Target, the DUF1659 domain-containing protein from Romboutsia: MAVVATKNPSGLKLRLSAGKDPETDKLIVKSRTYGNVNPSASNDALYEVGEVIFNLMDSTKFSLLEVSRVDNTVLSA

Starting nanobody, numbered sequentially along the chain: QVQLVESGGGLVQAGGSLRLSCAASGFTSSSYIVAWYRQAPGKEREWVAAINTGNGKTKYADSVKGRFTISRDNAKNTVYLQMNSLKPEDTAVYYCYVLDQGLYWGQGTQVTVSA

This is the structural model for those sequences.
């Protein structure tokens, strides 16, 4: 039996910096994931969407660390 | 399920104005990010403008800055794109998207700017 792949909608994940913790001097990192992303969307399109979301967020204190695709492919036999 | 309906496209002379509408339904959030994209024949779809309907923040592509204005009417769940000083290079099919609920676009609305 061959394994069947079902490509469910992907997630778009932003990793954000809220600056450094003054007690530990470590970077404070927050993540936000947005669903219902076409799994075939191009990397350029996804990065652009991520930047638009970041620039329009409520907080002005964050820095954008990375934009990533979260794959939701289910494998079954 | 999110539904977006674009309207307001048409034929206009260079230097003219049009207002596009994006009526949104099917979500429970009162705050969401709407973006307008456009696609000219033979070209890739490009981002034009976006608004956060919750806080009113906007951002524009450099090619439309100063000519286009994005706005909202939260009572109607509708986002508008006011396009002024239109140029032939603005000719495209215009799509509205909701970005932070997933990516969705409909059939679009045609804008044609004649010289």
């Amino acid at each position: 039996m061959a394994v069947v792949a079902t490509k469910n909608p992907s997630g778009l994940k932003l990793r954000l910096s809220a600056g450094k913790d003054p007690e530990t001097d470590k970077l404070i990192v927050k993540s936000r994931t947005y669903g219902n992303v076409n799994p075939s969307a191009s990397n350029d399109a996804l990065y652009e969407v991520g930047e638009v979301i970041f620039n329009l967020m409520d907080s002005t204190k964050f820095s954008l660390l990375e934009v990533s695709r979260v794959d939701n492919t289910v494998l079954s036999a | 399920q999110v539904q977006l309906v674009e309207s307001g496209g048409g034929l206009v002379q260079a230097g003219g104005s049009l207002r596009l509408s994006c009526a949104a339904s099917g979500f429970t959030s009162s705050s969401y990010i709407v973006a307008w994209y456009r696609q000219a024949p033979g070209k890739e779809r490009e981002w034009v403008a976006a608004i956060n309907t919750g806080n009113g923040k906007t951002k524009y592509a450099d090619s439309v800055k100063g000519r286009f204005t994005i706005s909202r009417d939260n009572a109607k769940n509708t986002v508008y794109l006011q396009m002024n000083s239109l140029k032939p290079e603005d000719t495209a099919v215009y799509y509205c998207y909701v970005l932070d609920q997933g990516l969705y676009w409909g059939q679009g609305t045609q804008v044609t700017v004649s010289a």

All structures and binding outcomes here are computed predictions, with no affinity measurements behind them.

## Leu103 to Gly

Mutating Leu103 to Gly in the binder's CDR3 gives a far poorer predicted binder. In the parent, the best design so far, Leu103 forms a backbone hydrogen bond with target Asn36 and rests against target Val37 and Val49. The variant cannot be placed reliably. Glycine removes the hydrophobic side chain and loosens the backbone, and either loss could matter.

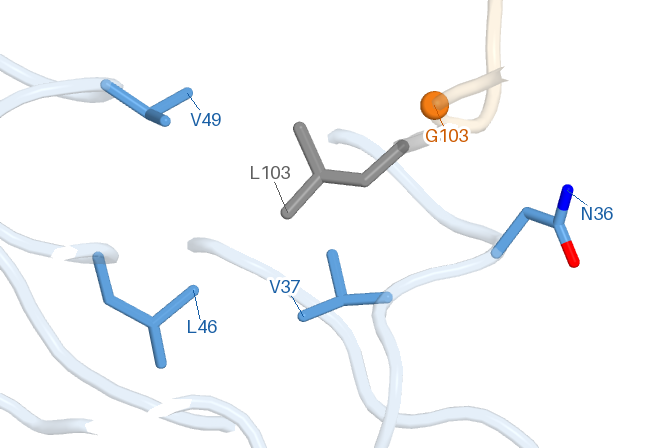
Leu103 to Gly overlaid on the parent's pose, with the old side chain gray, the new residue orange and target Asn36, Val37, Leu46 and Val49 blue. In every panel, a dashed line is a polar contact in that particular model; the text follows the consensus of the predictions, so the two can differ.

## Tyr97 to Arg

With Tyr97 to Arg in CDR3, the variant ranks far better and becomes the parent. Tyr97 has no consistent contact with the target, and the arginine only grazes target Val49, so the contacts do not explain the gain.

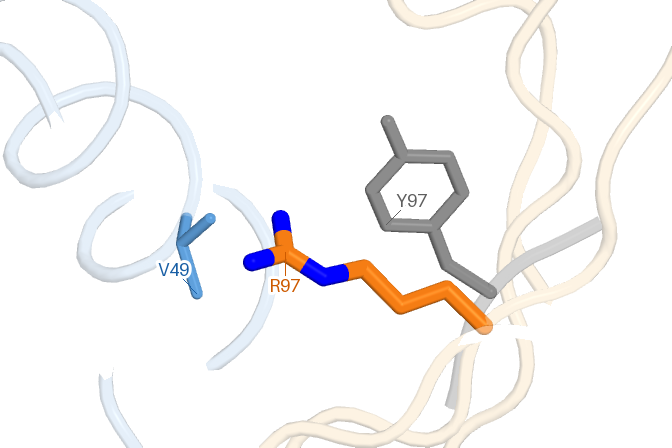
Tyr97 to Arg beside target Val49.

## Gly102 to Asn, Tyr104 to Arg

This variant pairs Gly102 to Asn with Tyr104 to Arg in CDR3, and comes out far behind in the prediction. Asn102 sits against target Gly35, which the glycine only brushed, while Arg104 hardly reaches target Asn36, where the tyrosine rested. Between them, binder Leu103 loses its backbone bond to Gly35 and its contact with target Val37 and Val49. That disturbance may explain the drop, but either mutation could cause it.

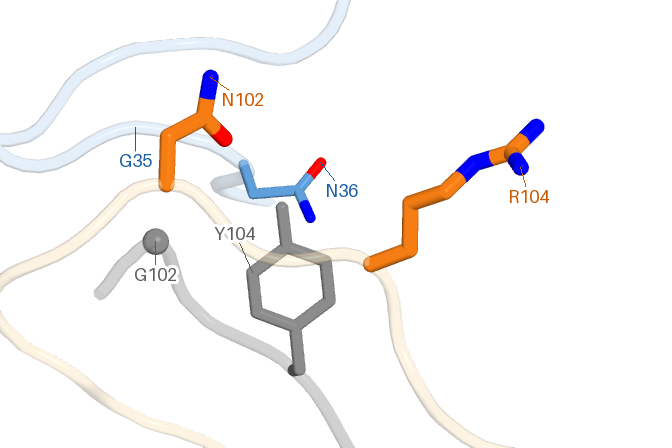
Gly102 to Asn and Tyr104 to Arg with target Gly35 and Asn36.

## Ile33 to Trp

Ile33 to Trp, in CDR1, ranks far worse. The isoleucine nestles against Ile53 and Leu56 on a target helix, whereas the variant has no dependable pose. Tryptophan is also hydrophobic, but its rigid double ring is probably too large here.

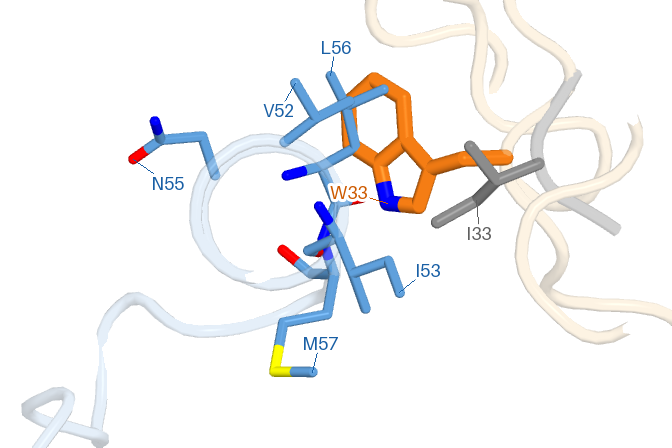
Ile33 to Trp on the parent's pose, with target Val52, Ile53, Asn55, Leu56 and Met57.

## Lys57 to Tyr

Changing CDR2's Lys57 to Tyr makes a much poorer predicted binder. The lysine lies along target Leu56 and hydrogen-bonds to the backbone of target Met57. With tyrosine, the binding position is uncertain. A stiff ring probably cannot copy lysine's combination of a flexible carbon chain and a hydrogen-bonding tip.

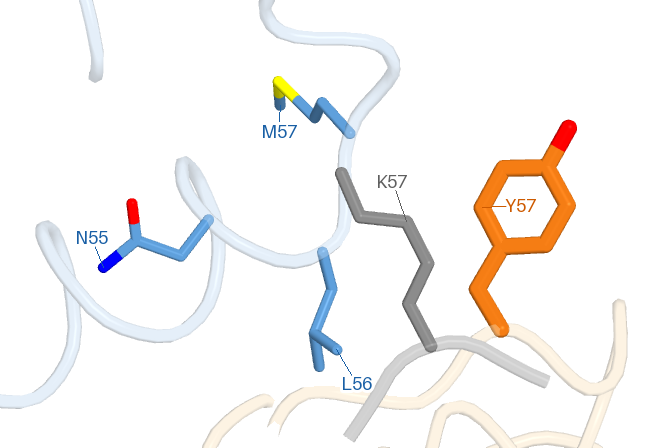
Lys57 to Tyr near target Asn55, Leu56 and Met57.

## Tyr104 to Asn

The variant carrying Tyr104 to Asn ranks far worse. Asparagine replaces the ring's contact with target Asn36 with a hydrogen bond, but neighboring binder Leu103 loses its backbone bonds to target Gly35 and Asn36. The new bond seems a poor trade for a ring that may steady this stretch of CDR3.

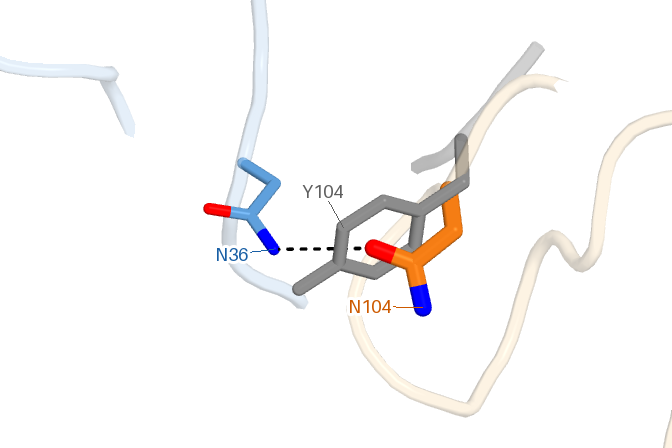
Tyr104 to Asn beside target Asn36.

## Gly102 to Ser

Gly102 to Ser puts the variant far behind in the prediction. The glycine only skims target Gly35 and Asn36, yet with serine no reliable complex emerges. Together with the earlier Asn102 variant, this suggests that CDR3 needs glycine's small size or backbone freedom here.

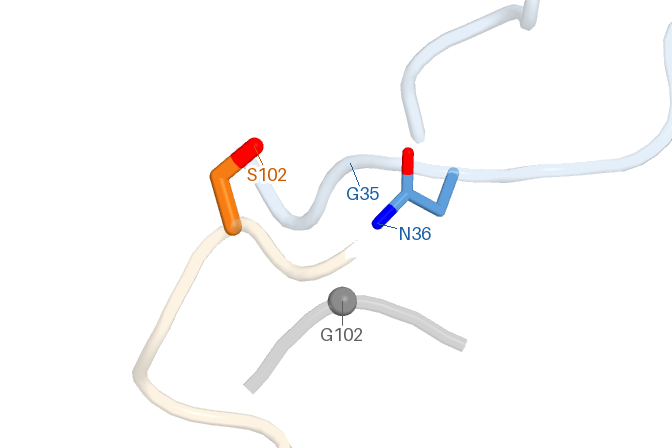
Gly102 to Ser with target Gly35 and Asn36.

## Ala50 to Val, Lys59 to Phe

Combining Ala50 to Val and Lys59 to Phe in CDR2 yields a far poorer predicted binder. In the parent, Ala50 lightly touches target Val52 and Leu56, and Lys59 leans on target Asn55. The variant has no trustworthy pose. Added bulk may crowd the helix, though the two mutations cannot be separated.

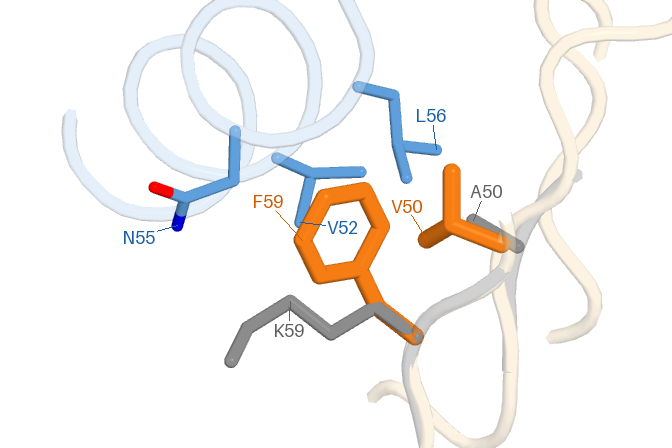
Ala50 to Val and Lys59 to Phe on the parent's pose, with target Val52, Asn55 and Leu56.

## Thr58 to Ser, Leu103 to Val

Thr58 to Ser in CDR2, together with Leu103 to Val, ranks far worse. Either residue at binder position 58 just brushes target Leu56. Val103 keeps target Val37 and a backbone bond to Asn36, but loses Val49 and the bond to Gly35. Its shorter reach is a plausible cause, although Ser58 may contribute.

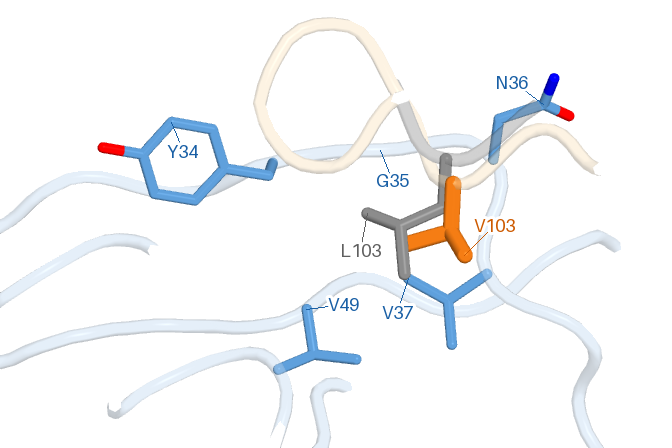
Leu103 to Val among target Tyr34, Gly35, Asn36, Val37 and Val49.

## Lys59 to Leu, Leu99 to Ile

With Lys59 to Leu in CDR2 and Leu99 to Ile in CDR3, the variant comes out ahead in the prediction, and both mutations carry forward. Leu59 keeps the lysine's contact with target Asn55 and adds Val52 and Leu56, hydrophobic partners that should suit it. Ile99 stays on target Ile53 but exchanges Val49 and Val52 for Tyr34. Neither mutation is tested alone, so the gain belongs to the pair.

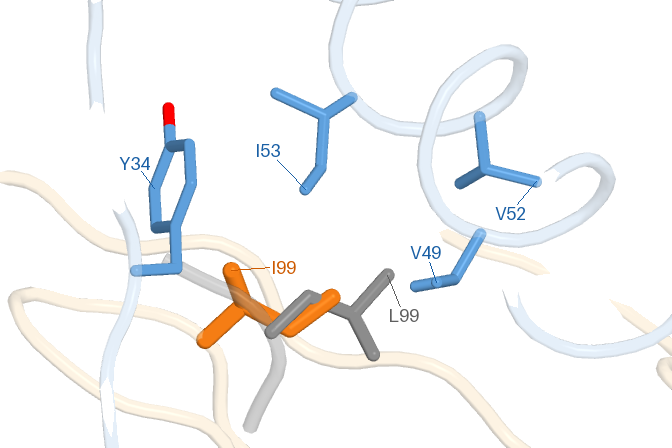
Leu99 to Ile with target Tyr34, Val49, Val52 and Ile53.

## Ala50 to Ser, Tyr104 to Phe

Ala50 to Ser plus Tyr104 to Phe is a poorer predicted binder. The contacts offer no explanation: Ser50 grazes target Val52 and Leu56 as alanine does, and Phe104 meets target Asn36 as tyrosine does. One mutation adds a hydroxyl and the other removes one, and this variant alone cannot show which matters.

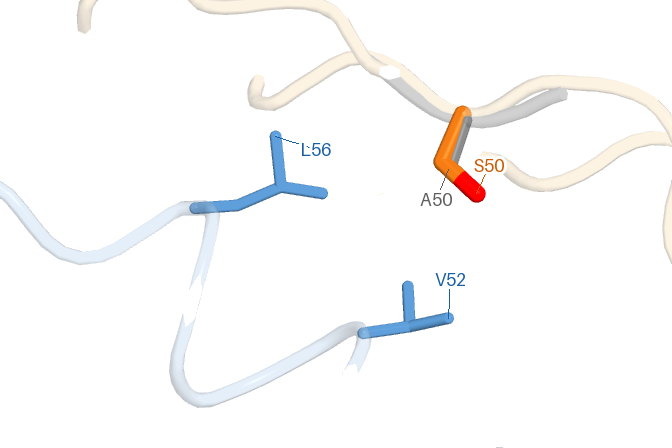
Ala50 to Ser near target Val52 and Leu56.

## Ile99 to Tyr, Leu103 to Ile

This variant, with Ile99 to Tyr and Leu103 to Ile, ranks far worse. Tyr99 keeps target Tyr34 and Ile53 and adds Val49. Ile103 preserves the backbone bonds to target Gly35 and Asn36 and still meets Val37, but trades Val49 for Tyr34. With so much contact retained, the size of the drop is hard to explain, though side-chain shape at either position may be involved.

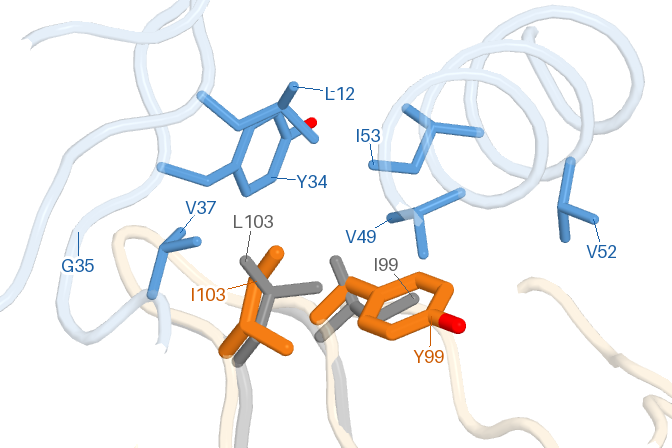
Ile99 to Tyr and Leu103 to Ile, with target residues including Tyr34, Val37, Val49 and Ile53.

## Thr58 to Ser, Tyr104 to Gln

Pairing Thr58 to Ser with Tyr104 to Gln leaves the variant far behind in the prediction. Ser58 again only skims target Leu56, while Gln104 loses target Asn36 and finds no stable partner. Binder Gln101 gives up its backbone bond to target Gly35, and Leu59 slips off Leu56. New contacts, from binder Trp47 to target Glu48 and Ile99 to Val52, apparently do not compensate. The pattern fits a need for a ring at 104, without clearing Ser58.

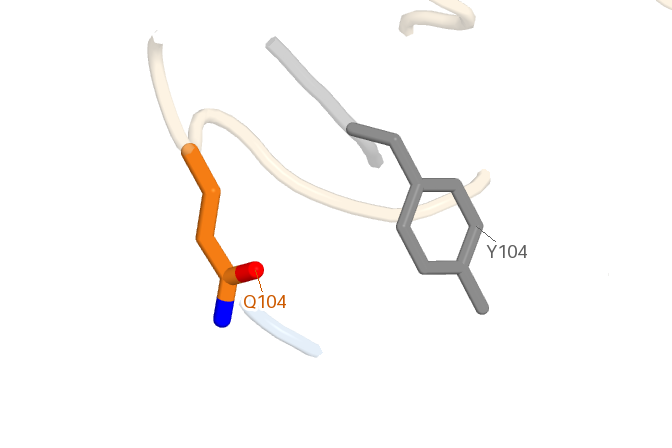
Tyr104 to Gln, with the parent laid onto the variant's pose and no target residue near enough to draw.

## Gln101 to Tyr, Leu103 to Ser

Gln101 to Tyr and Leu103 to Ser, both in CDR3, make a far poorer predicted binder. Tyr101 lacks the glutamine's backbone bond to target Gly35 and has no lasting contact. Small, polar Ser103 keeps only the bond to target Asn36, losing Gly35, Val37 and Val49. Binder Ile99 shifts from target Tyr34 toward Val49 and Val52. Either mutation could be unseating the loop.

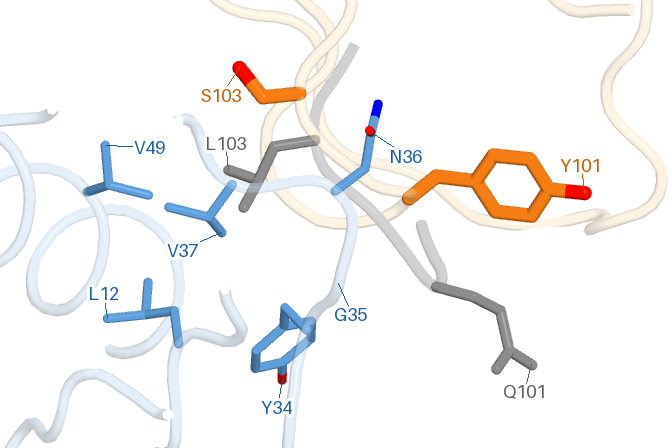
Gln101 to Tyr and Leu103 to Ser, with target residues including Gly35, Asn36, Val37 and Val49.

## Asn52 to Lys, Leu103 to Tyr

The variant with Asn52 to Lys in CDR2 and Leu103 to Tyr ranks far worse. Lys52 touches target Leu56 but lacks the asparagine's hydrogen bond to its backbone. Tyr103 covers target Gly35, Asn36, Val37 and Val49, yet the backbone bonds from binder positions 101 and 103 disappear. Surface contact seems not to replace these bonds, though neither mutation is isolated.

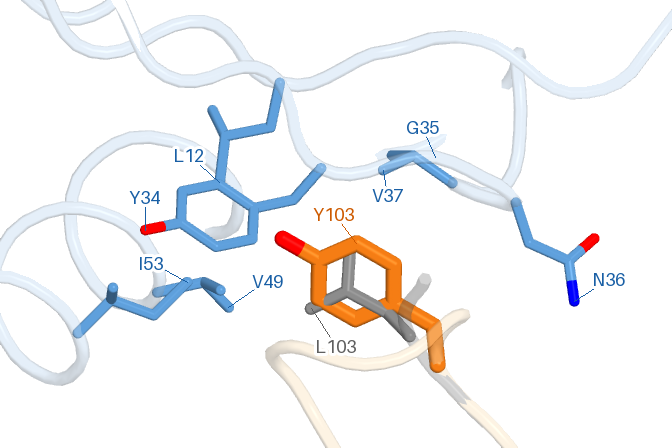
Leu103 to Tyr, with target residues including Gly35, Asn36, Val37 and Val49.

## Tyr104 to Phe

On its own, Tyr104 to Phe ranks about level with the parent, which is kept. Either ring rests against target Asn36, so the hydroxyl appears dispensable. This points to Ser50 as the likely liability in the earlier pairing, perhaps because a polar group fits poorly beside target Val52 and Leu56.

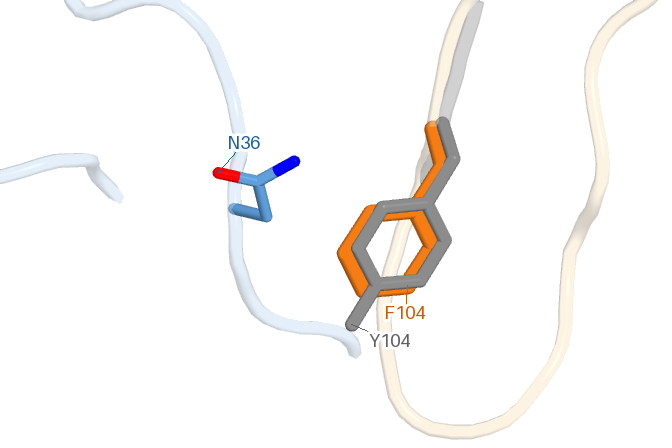
Tyr104 to Phe beside target Asn36.

## What the predictions favor

The best design carries Tyr97 to Arg, Lys59 to Leu and Leu99 to Ile. It ranks far better than the start, and its interface is predicted with moderate confidence.

Final sequence: QVQLVESGGGLVQAGGSLRLSCAASGFTSSSYIVAWYRQAPGKEREWVAAINTGNGKTLYADSVKGRFTISRDNAKNTVYLQMNSLKPEDTAVYYCRVIDQGLYWGQGTQVTVSA

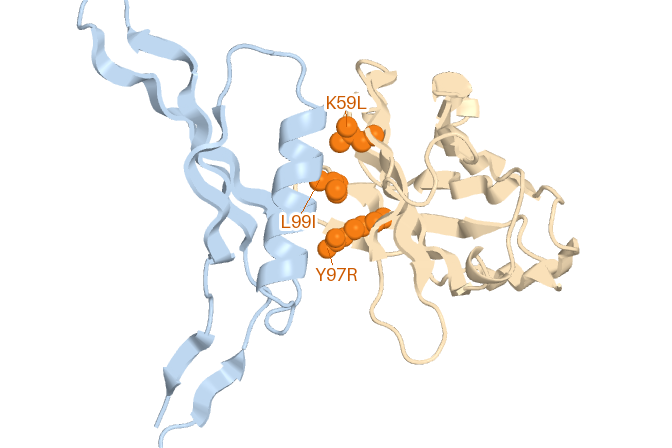
The final complex, with the target pale blue, the binder pale orange and side chains that differ from the start as orange spheres.

Along the target's helix, the predictions favor moderately sized aliphatic side chains: binder Ile33 against Ile53 and Leu56, Leu59 against Val52, Asn55 and Leu56, and Ile99 between Ile53 and the strand's Tyr34. Framework Trp47 also covers target Val52. Past the helix's end, polar side chains supply hydrogen bonds, with binder Asn52 and Asn55 reaching the backbone of target Leu56, Lys57 the backbone of Met57, and Asn55 also Asp58.

At target Gly35 and Asn36, the favored CDR3 makes backbone bonds through Gln101 and Leu103, with leucine's side chain spanning target Val37 and Val49. It keeps glycine at 102 and an aromatic ring, tyrosine or phenylalanine, at 104. Arg97 is strongly favored over tyrosine, for reasons the contacts leave open.

The predictions argue against tryptophan at binder position 33, tyrosine at 57, a side chain at 102, a polar non-aromatic residue at 104 and probably serine at 50. Every variant that replaces Leu103 also ranks far worse, although only glycine is tested alone.